The target is a SnoaL-like protein from Nocardiopsis.

Target sequence: MTTTAESLHLYLTRYPKEMVSAAEDPEAVVDRYFTPDYMFLSDGVAQDRRRLLAHARAVRRKAPETDLEVQETVVEGRRVSARYTVRATINGRRMDTEIYMFGEMADDGRLSRLDQITRVLKRPTE

Starting nanobody, numbered sequentially along the chain: QVQLVESGGGLVQAGGSLRLSCAASGSIFSEYDMGWYRQAPGKQRELVAVIYIDGDTFYADSVEGRSTISSDNAKNTVYLQLSSLKPEDTAVYYCNAFYEDFAGFGPVHAYWGQGTQVTVSS

Modelled complex:
Amino acid sequence: MTTTAESLHLYLTRYPKEMVSAAEDPEAVVDRYFTPDYMFLSDGVAQDRRRLLAHARAVRRKAPETDLEVQETVVEGRRVSARYTVRATINGRRMDTEIYMFGEMADDGRLSRLDQITRVLKRPTE
Amino acid sequence: QVQLVESGGGLVQAGGSLRLSCAASGSIFSEYDMGWYRQAPGKQRELVAVIYIDGDTFYADSVEGRSTISSDNAKNTVYLQLSSLKPEDTAVYYCNAFYEDFAGFGPVHAYWGQGTQVTVSS
């Protein structure tokens, strides 16, 4: 049904809105985008389900204003990669992050594997 | 530049306790959440505990009930108290300054210390 390219697009553009939305149950969002046995490394650190849910709750407490810019994507079979920038403002503080990711989609369009490196682009002023 | 320096590691017998410290250069604690991670030989680096700017905390299952993370913002120092230590707690412990990627793509691990060795003998 959903192509791998469509699944990547949904992950990049809809997943962030759902993860920060007070109207969404974060457990339901994780289950919508990740397989039950997914493997996720961010900067070399595993993000198991419990940690990812803690991340969602922390982001929601901060109520960020975010914007996303996708610079490039590659899709080959079920393998995906992307380079994108997340721009956020929280309590007047600007935080910009560049993300490089490689992933694999399961047949149902959920991520089964995700490996990403993050880079700080803009730091708050002192 | 932000620099993180861990201390307080060492050799301890099972059942013992240690207090780890992470001193940060600069005014890091107004900008970043702080965490402790560990890595045993041949294993992936794993979370131990985090403390957010707002004071909220999160602990890995393996150390919950046996650890306390705290901060002293005036001293730019984060602490990890470990108790009831087990041989499986043997690892290099790393301090980390991170922030949550505010669109939900996970934490951004901005700065790492060089680590301090904890060895728990049976």

All structures and outcomes below are a structural model's predictions, unverified by experiment.

The first candidate changed Ala103 to Met and Gly106 to Glu in the binder's CDR3, and was predicted to bind much more weakly than the starting design. Met103 lay against target Pro16 instead of Val86, and Glu106 lost glycine's backbone hydrogen bond to target His55. The larger side chains may have crowded the loop.

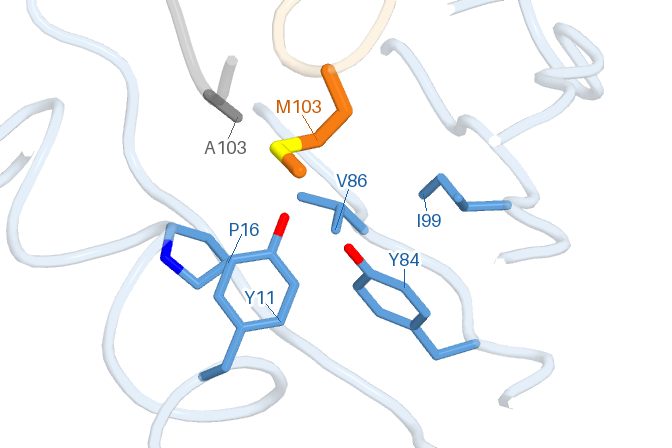
Ala103 to Met near target Pro16 and Val86, with the old side chain gray, the new one orange and target residues blue. Only one of the repeated predictions is pictured each time, with dashes for its possible hydrogen bonds; the discussion ignores those that don't recur across predictions.

With Phe58 to Tyr and Tyr59 to Ala in CDR2, predicted affinity was lower. Tyr58 added a hydrogen bond to target Arg50 but stopped packing against Arg51 on the same helix. Ala59 kept the backbone bond to Arg50, so any cost of removing its ring was not evident in the contacts.

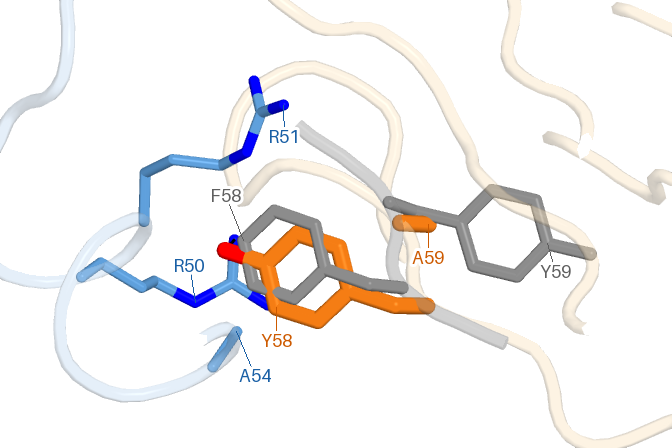
Phe58 to Tyr and Tyr59 to Ala beside target Arg50, Arg51 and Ala54.

Pairing Phe58 to Tyr with Pro107 to Leu in CDR3 made predicted binding much weaker. Tyr58 kept its packing and bonded to the backbone of target Arg51. Leu107 met target Arg51 and His55 instead of Gln47, and binder Gly104 lost its bond to target Tyr15, suggesting that proline had helped shape the loop.

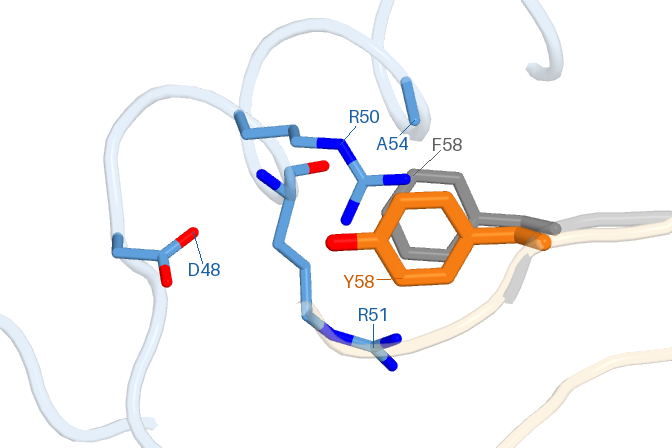
Phe58 to Tyr among target Asp48, Arg50, Arg51 and Ala54.

A candidate carrying Tyr99 to Asn and Gly106 to Ser in CDR3 was predicted to bind more weakly. Tyr99 had rested on target Met95 and Val120 and hydrogen-bonded to Thr97, none of which the shorter asparagine did. That loss probably outweighed the new bonds from Ser106 to target Ser42 and Gln116.

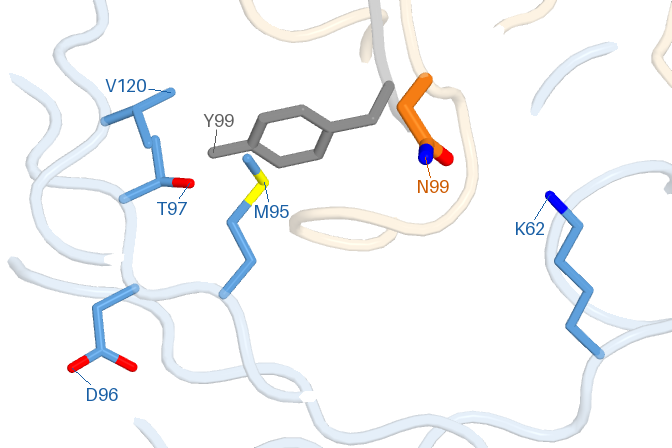
Tyr99 to Asn near target Met95, Thr97 and Val120.

Predicted affinity was much lower after Asp56 to Leu in CDR2 and Phe105 to Leu in CDR3. Leu56 still touched target Arg61 but could not form a salt bridge. Phe105 had filled a largely hydrophobic pocket, where leucine retained target Tyr11, Tyr15 and Tyr84 but lost partners including Leu68, Val86 and Ile99.

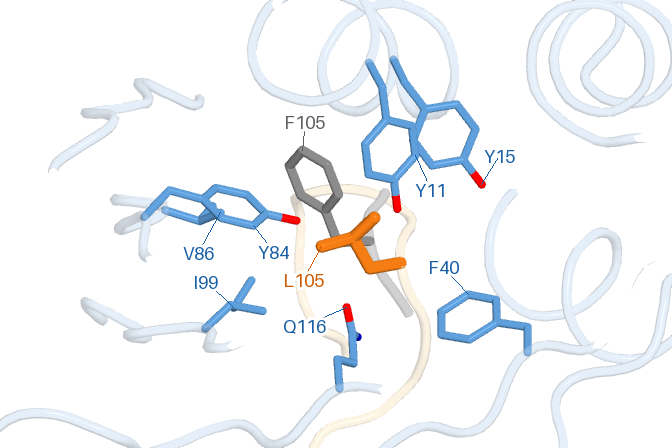
Phe105 to Leu among target Tyr11, Tyr15, Tyr84, Val86 and Ile99.

The CDR3 substitutions Phe98 to Lys and Ala103 to Ser gave weaker predicted binding. Lys98 placed a positive charge near target Arg51, which phenylalanine had only brushed, and the polar Ser103 loosened alanine's contact with target Val86. Both repulsion and poorer packing could have contributed.

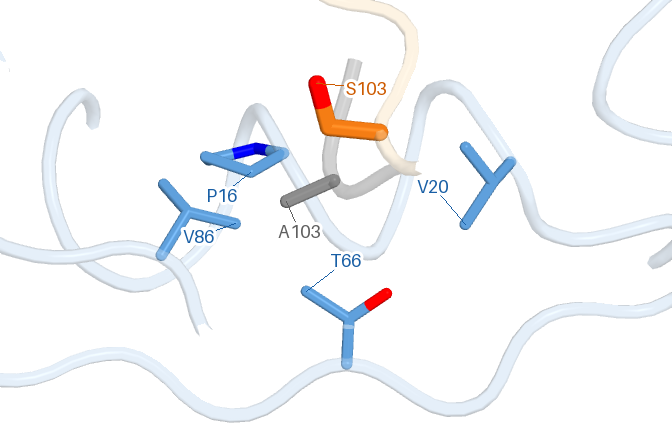
Ala103 to Ser near target Pro16, Val20 and Val86.

Changing Phe105 to Tyr and Pro107 to Arg lowered predicted affinity. Tyr105 hydrogen-bonded to target Tyr15 and moved toward Phe40, Leu52 and His55, while Arg107 found no stable partner. The whole binder shifted, losing framework contacts with target Val45 and Arg51.

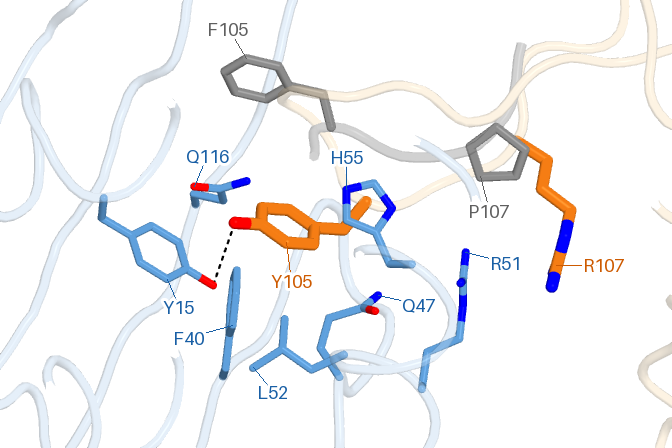
Phe105 to Tyr and Pro107 to Arg near target Tyr15, Phe40 and His55, with the old binder overlaid on the new pose.

The next candidate combined Glu31 to Ile in CDR1 with Phe102 to Pro and Gly104 to Val in CDR3, and was predicted to bind more tightly. Glu31 had sat near the like charge of target Glu126, whereas Ile31 packed against Arg93 and the Pro124 to Glu126 tail. Pro102 traded target Ala88, Ile90 and Met95 for Val20 and Val59, and Val104 reached target Ile99. Relief of repulsion and new hydrophobic packing were both plausible causes. All three substitutions were carried forward in the best design so far.

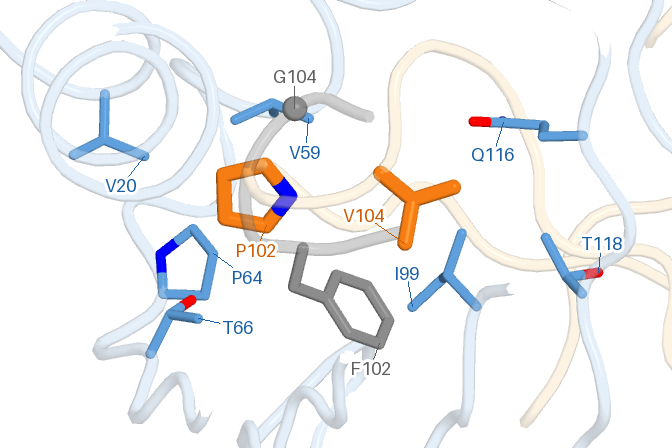
Phe102 to Pro and Gly104 to Val near target Val20, Val59, Pro64 and Ile99.

With Asp56 to Phe and Ala103 to Gly added, predicted affinity was higher. Phe56 replaced the salt bridge to target Arg61 with packing, which suits arginine's long, flat-ended side chain. Gly103 gave up contact with target Pro16 and Val86 but kept its backbone bond to Tyr84. It may have let the loop settle, since binder Asp101 gained a bond to target Thr66. This became the best design so far.

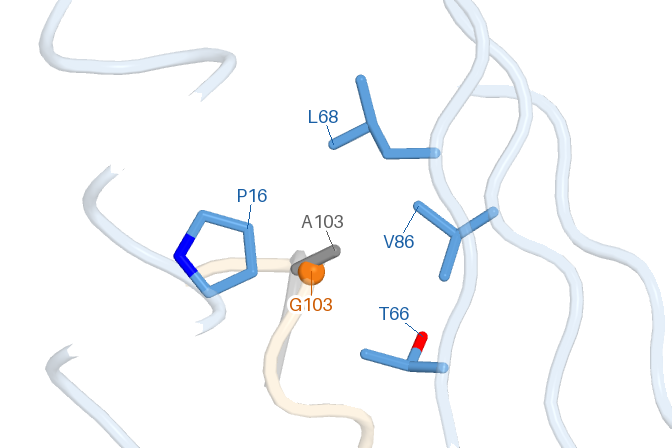
Ala103 to Gly near target Pro16, Thr66 and Val86.

Tyr32 to Asn in CDR1, together with Pro102 to Val, was predicted to weaken binding greatly. Asn32 lost tyrosine's packing on target Met95, and binder Asp101 lost its contacts with target Thr66 and Ile90. Val102 kept most of proline's partners, making the missing ring the likelier cause.

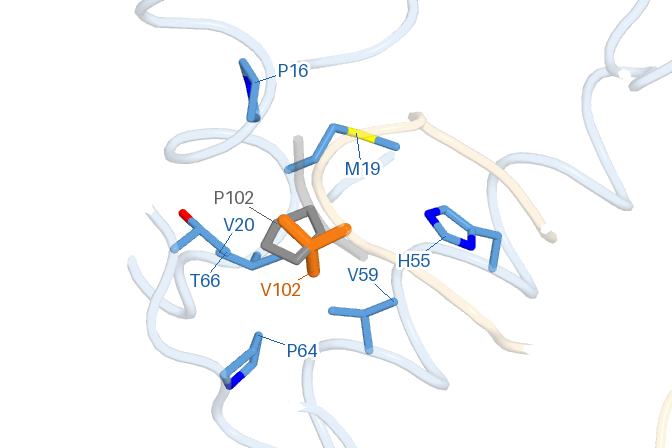
Pro102 to Val among target Pro16, Val20, Val59 and Pro64.

A candidate with Asp54 to Tyr and Phe58 to Asp in CDR2 had much lower predicted affinity. Tyr54 touched target Lys62 but gave up the salt bridge to Arg61. Asp58 gained a salt bridge to target Arg50, apparently a poor exchange for a ring spanning Arg50, Arg51 and Ala54.

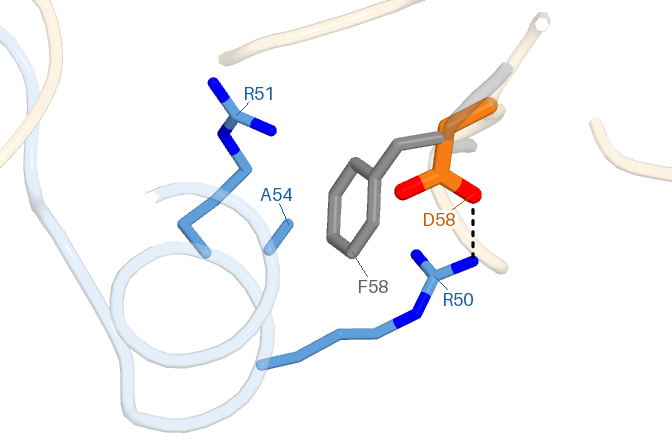
Phe58 to Asp beside target Arg50, Arg51 and Ala54.

Combining Tyr32 to Gln, Tyr52 to Ala and Phe56 to Tyr gave much weaker predicted binding. Gln32 no longer reached target Met95, and Ala52 lost both the bond to target Arg51 and the packing on Ala58. Tyr56 left target Arg61 and only grazed Ala54. Aromatic contacts thus vanished from CDR1 and CDR2 together.

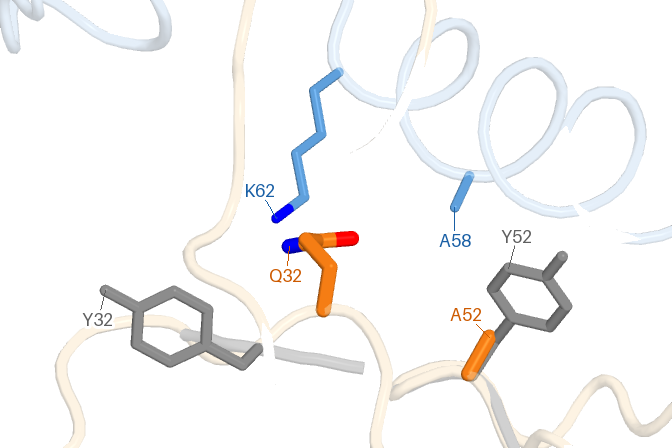
Tyr52 to Ala and Tyr32 to Gln with target Ala58 and Lys62, the old binder overlaid on the new pose.

With Phe58 to Tyr and Pro102 to Ile, the binder was predicted to bind more weakly. Tyr58 kept its packing and bonded to target Arg50, while Ile102 retained proline's partners except target Thr66. Binder Phe105 lost its backbone bond to target Gln116, but these small changes did not clearly explain the result.

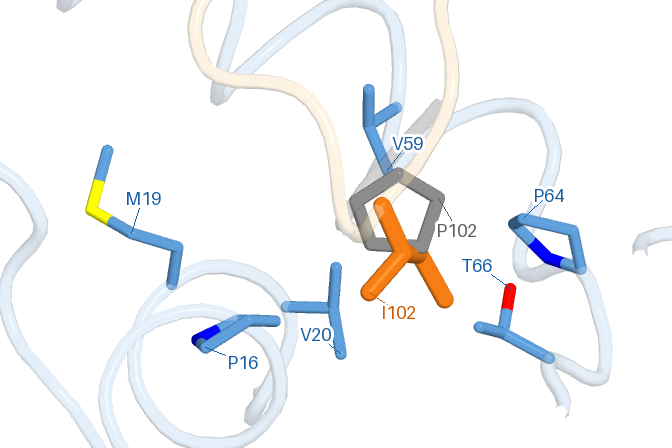
Pro102 to Ile among target Pro16, Val20, Val59, Pro64 and Thr66.

Phe105 to Gly with Gly106 to Ser raised predicted affinity. Gly105 surrendered the ring's packing against target aromatics including Tyr11, Tyr15 and Phe40. Ser106, unlike the loosely placed glycine before it, packed on target Phe40 and Gln47 and hydrogen-bonded to Ser42 and Gln116. Binder Val104 also gained contacts with target Thr97 and Gln116, so a flexible glycine may have helped its neighbors fit. Both substitutions joined the best design so far.

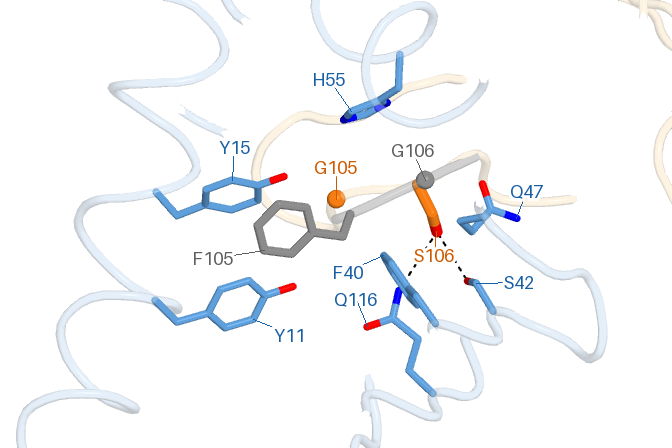
Phe105 to Gly and Gly106 to Ser near target Phe40, Ser42, Gln47 and Gln116.

Predicted binding was much weaker with Tyr99 to Pro, Asp101 to Leu and Val104 to Thr in CDR3. Pro99 lost the hydrogen bond to target Thr97, and Leu101 exchanged the bond to target Thr66 for packing on Ile90 and Met95. Thr104 kept only target Ile99, consistent with a hydroxyl suiting this hydrophobic surface poorly.

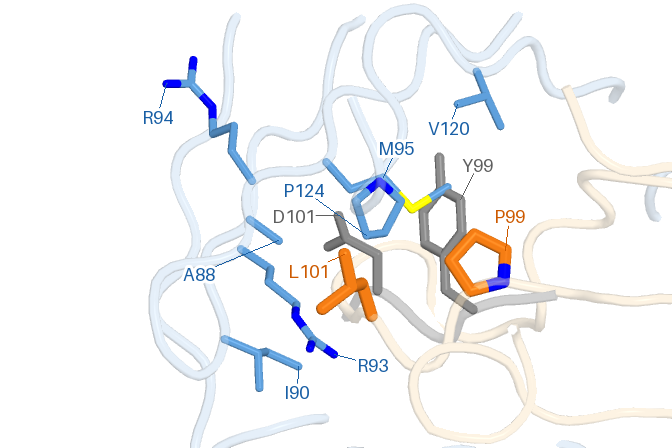
Asp101 to Leu and Tyr99 to Pro near target Ile90, Met95 and Val120.

Pro102 to Val with Ala110 to Asp in CDR3 left predicted affinity about unchanged, and neither was kept. Val102 held most of proline's contacts, while Asp110 replaced a backbone bond to target Arg123 with a salt bridge and touched Val120. Binder Val2 and Ile31 lost contacts with the target's tail, perhaps offsetting that gain.

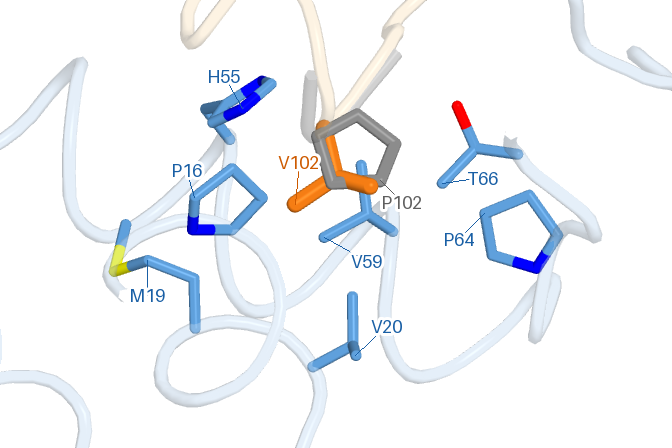
Pro102 to Val beside target Pro16, Val20 and Val59.

A candidate with Gly105 to Ser and Ser106 to Thr was predicted to bind more weakly. Ser105 added a hydrogen bond to target Tyr11, and Thr106 preserved the bonds to target Ser42 and Gln116. The contacts did not account for the decline, though the loop may have relied on glycine's backbone freedom.

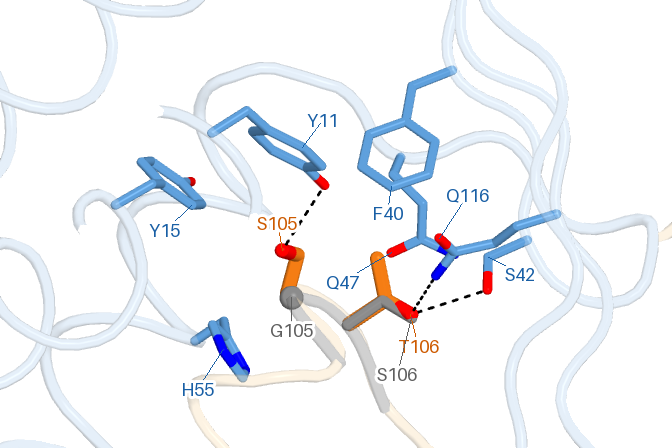
Ser106 to Thr and Gly105 to Ser near target Tyr11, Phe40, Ser42 and Gln116.

Pro102 to Val, Gly105 to Thr and Pro107 to Thr together lowered predicted affinity. Val102 exchanged target Pro64 for Met19, Thr105 bonded to target Tyr11 and packed among its aromatic neighbors, and Thr107 bonded to target Arg51. Binder Tyr32 and Asp101 lost contacts with target Pro124 and Val86, respectively, so the new interactions may have cost the loops their fit.

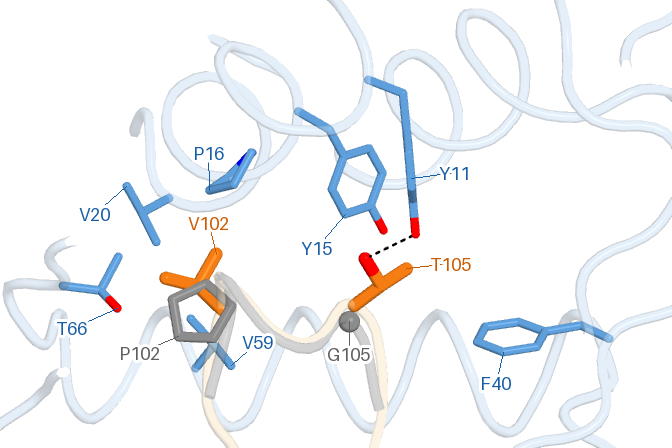
Pro102 to Val and Gly105 to Thr near target Tyr11, Val20, Phe40 and Val59.

The best design overall carried Glu31 to Ile, Asp56 to Phe, Phe102 to Pro, Ala103 to Gly, Gly104 to Val, Phe105 to Gly and Gly106 to Ser. It was predicted to bind much more tightly than the starting nanobody, with a confidently modelled interface.

Final sequence: QVQLVESGGGLVQAGGSLRLSCAASGSIFSIYDMGWYRQAPGKQRELVAVIYIDGFTFYADSVEGRSTISSDNAKNTVYLQLSSLKPEDTAVYYCNAFYEDPGVGSPVHAYWGQGTQVTVSS

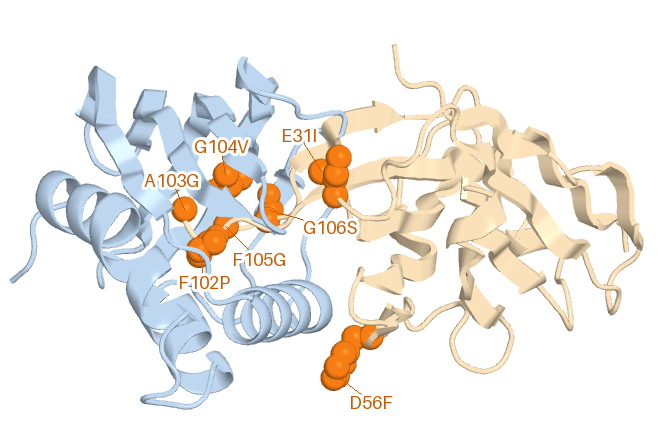
The final complex, with the target pale blue, the binder pale orange and side chains that differ from the start as orange spheres.

No substitution was tested alone, so the preferences for this target are inferences. The predictions favor a CDR3 that fits the pocket with compact residues: Pro102 against target Val20 and Val59, hydrophobic Val104 against Val86 and Ile99, and Ser106 bonding to Ser42 and Gln116. They also favor glycine at binder positions 103 and 105 and proline at 107, with Tyr99 and Asp101 bonding to target Thr97 and Thr66.

Along the target's basic helix, the predictions favor aromatic binder residues at 52, 56 and 58, alongside salt bridges from Asp33, Asp54, Asp61, Glu64 and Glu100. In CDR1 they favor hydrophobic Ile31 against the target's tail and Tyr32 against its Met95. They argue against like charges near target Arg51 or Glu126, removing the binder's rings at 32, 52, 58 or 99, and enlarging its glycines. Every candidate with tyrosine at binder position 58 had lower predicted affinity despite an added hydrogen bond, so an extra polar contact alone was a poor guide.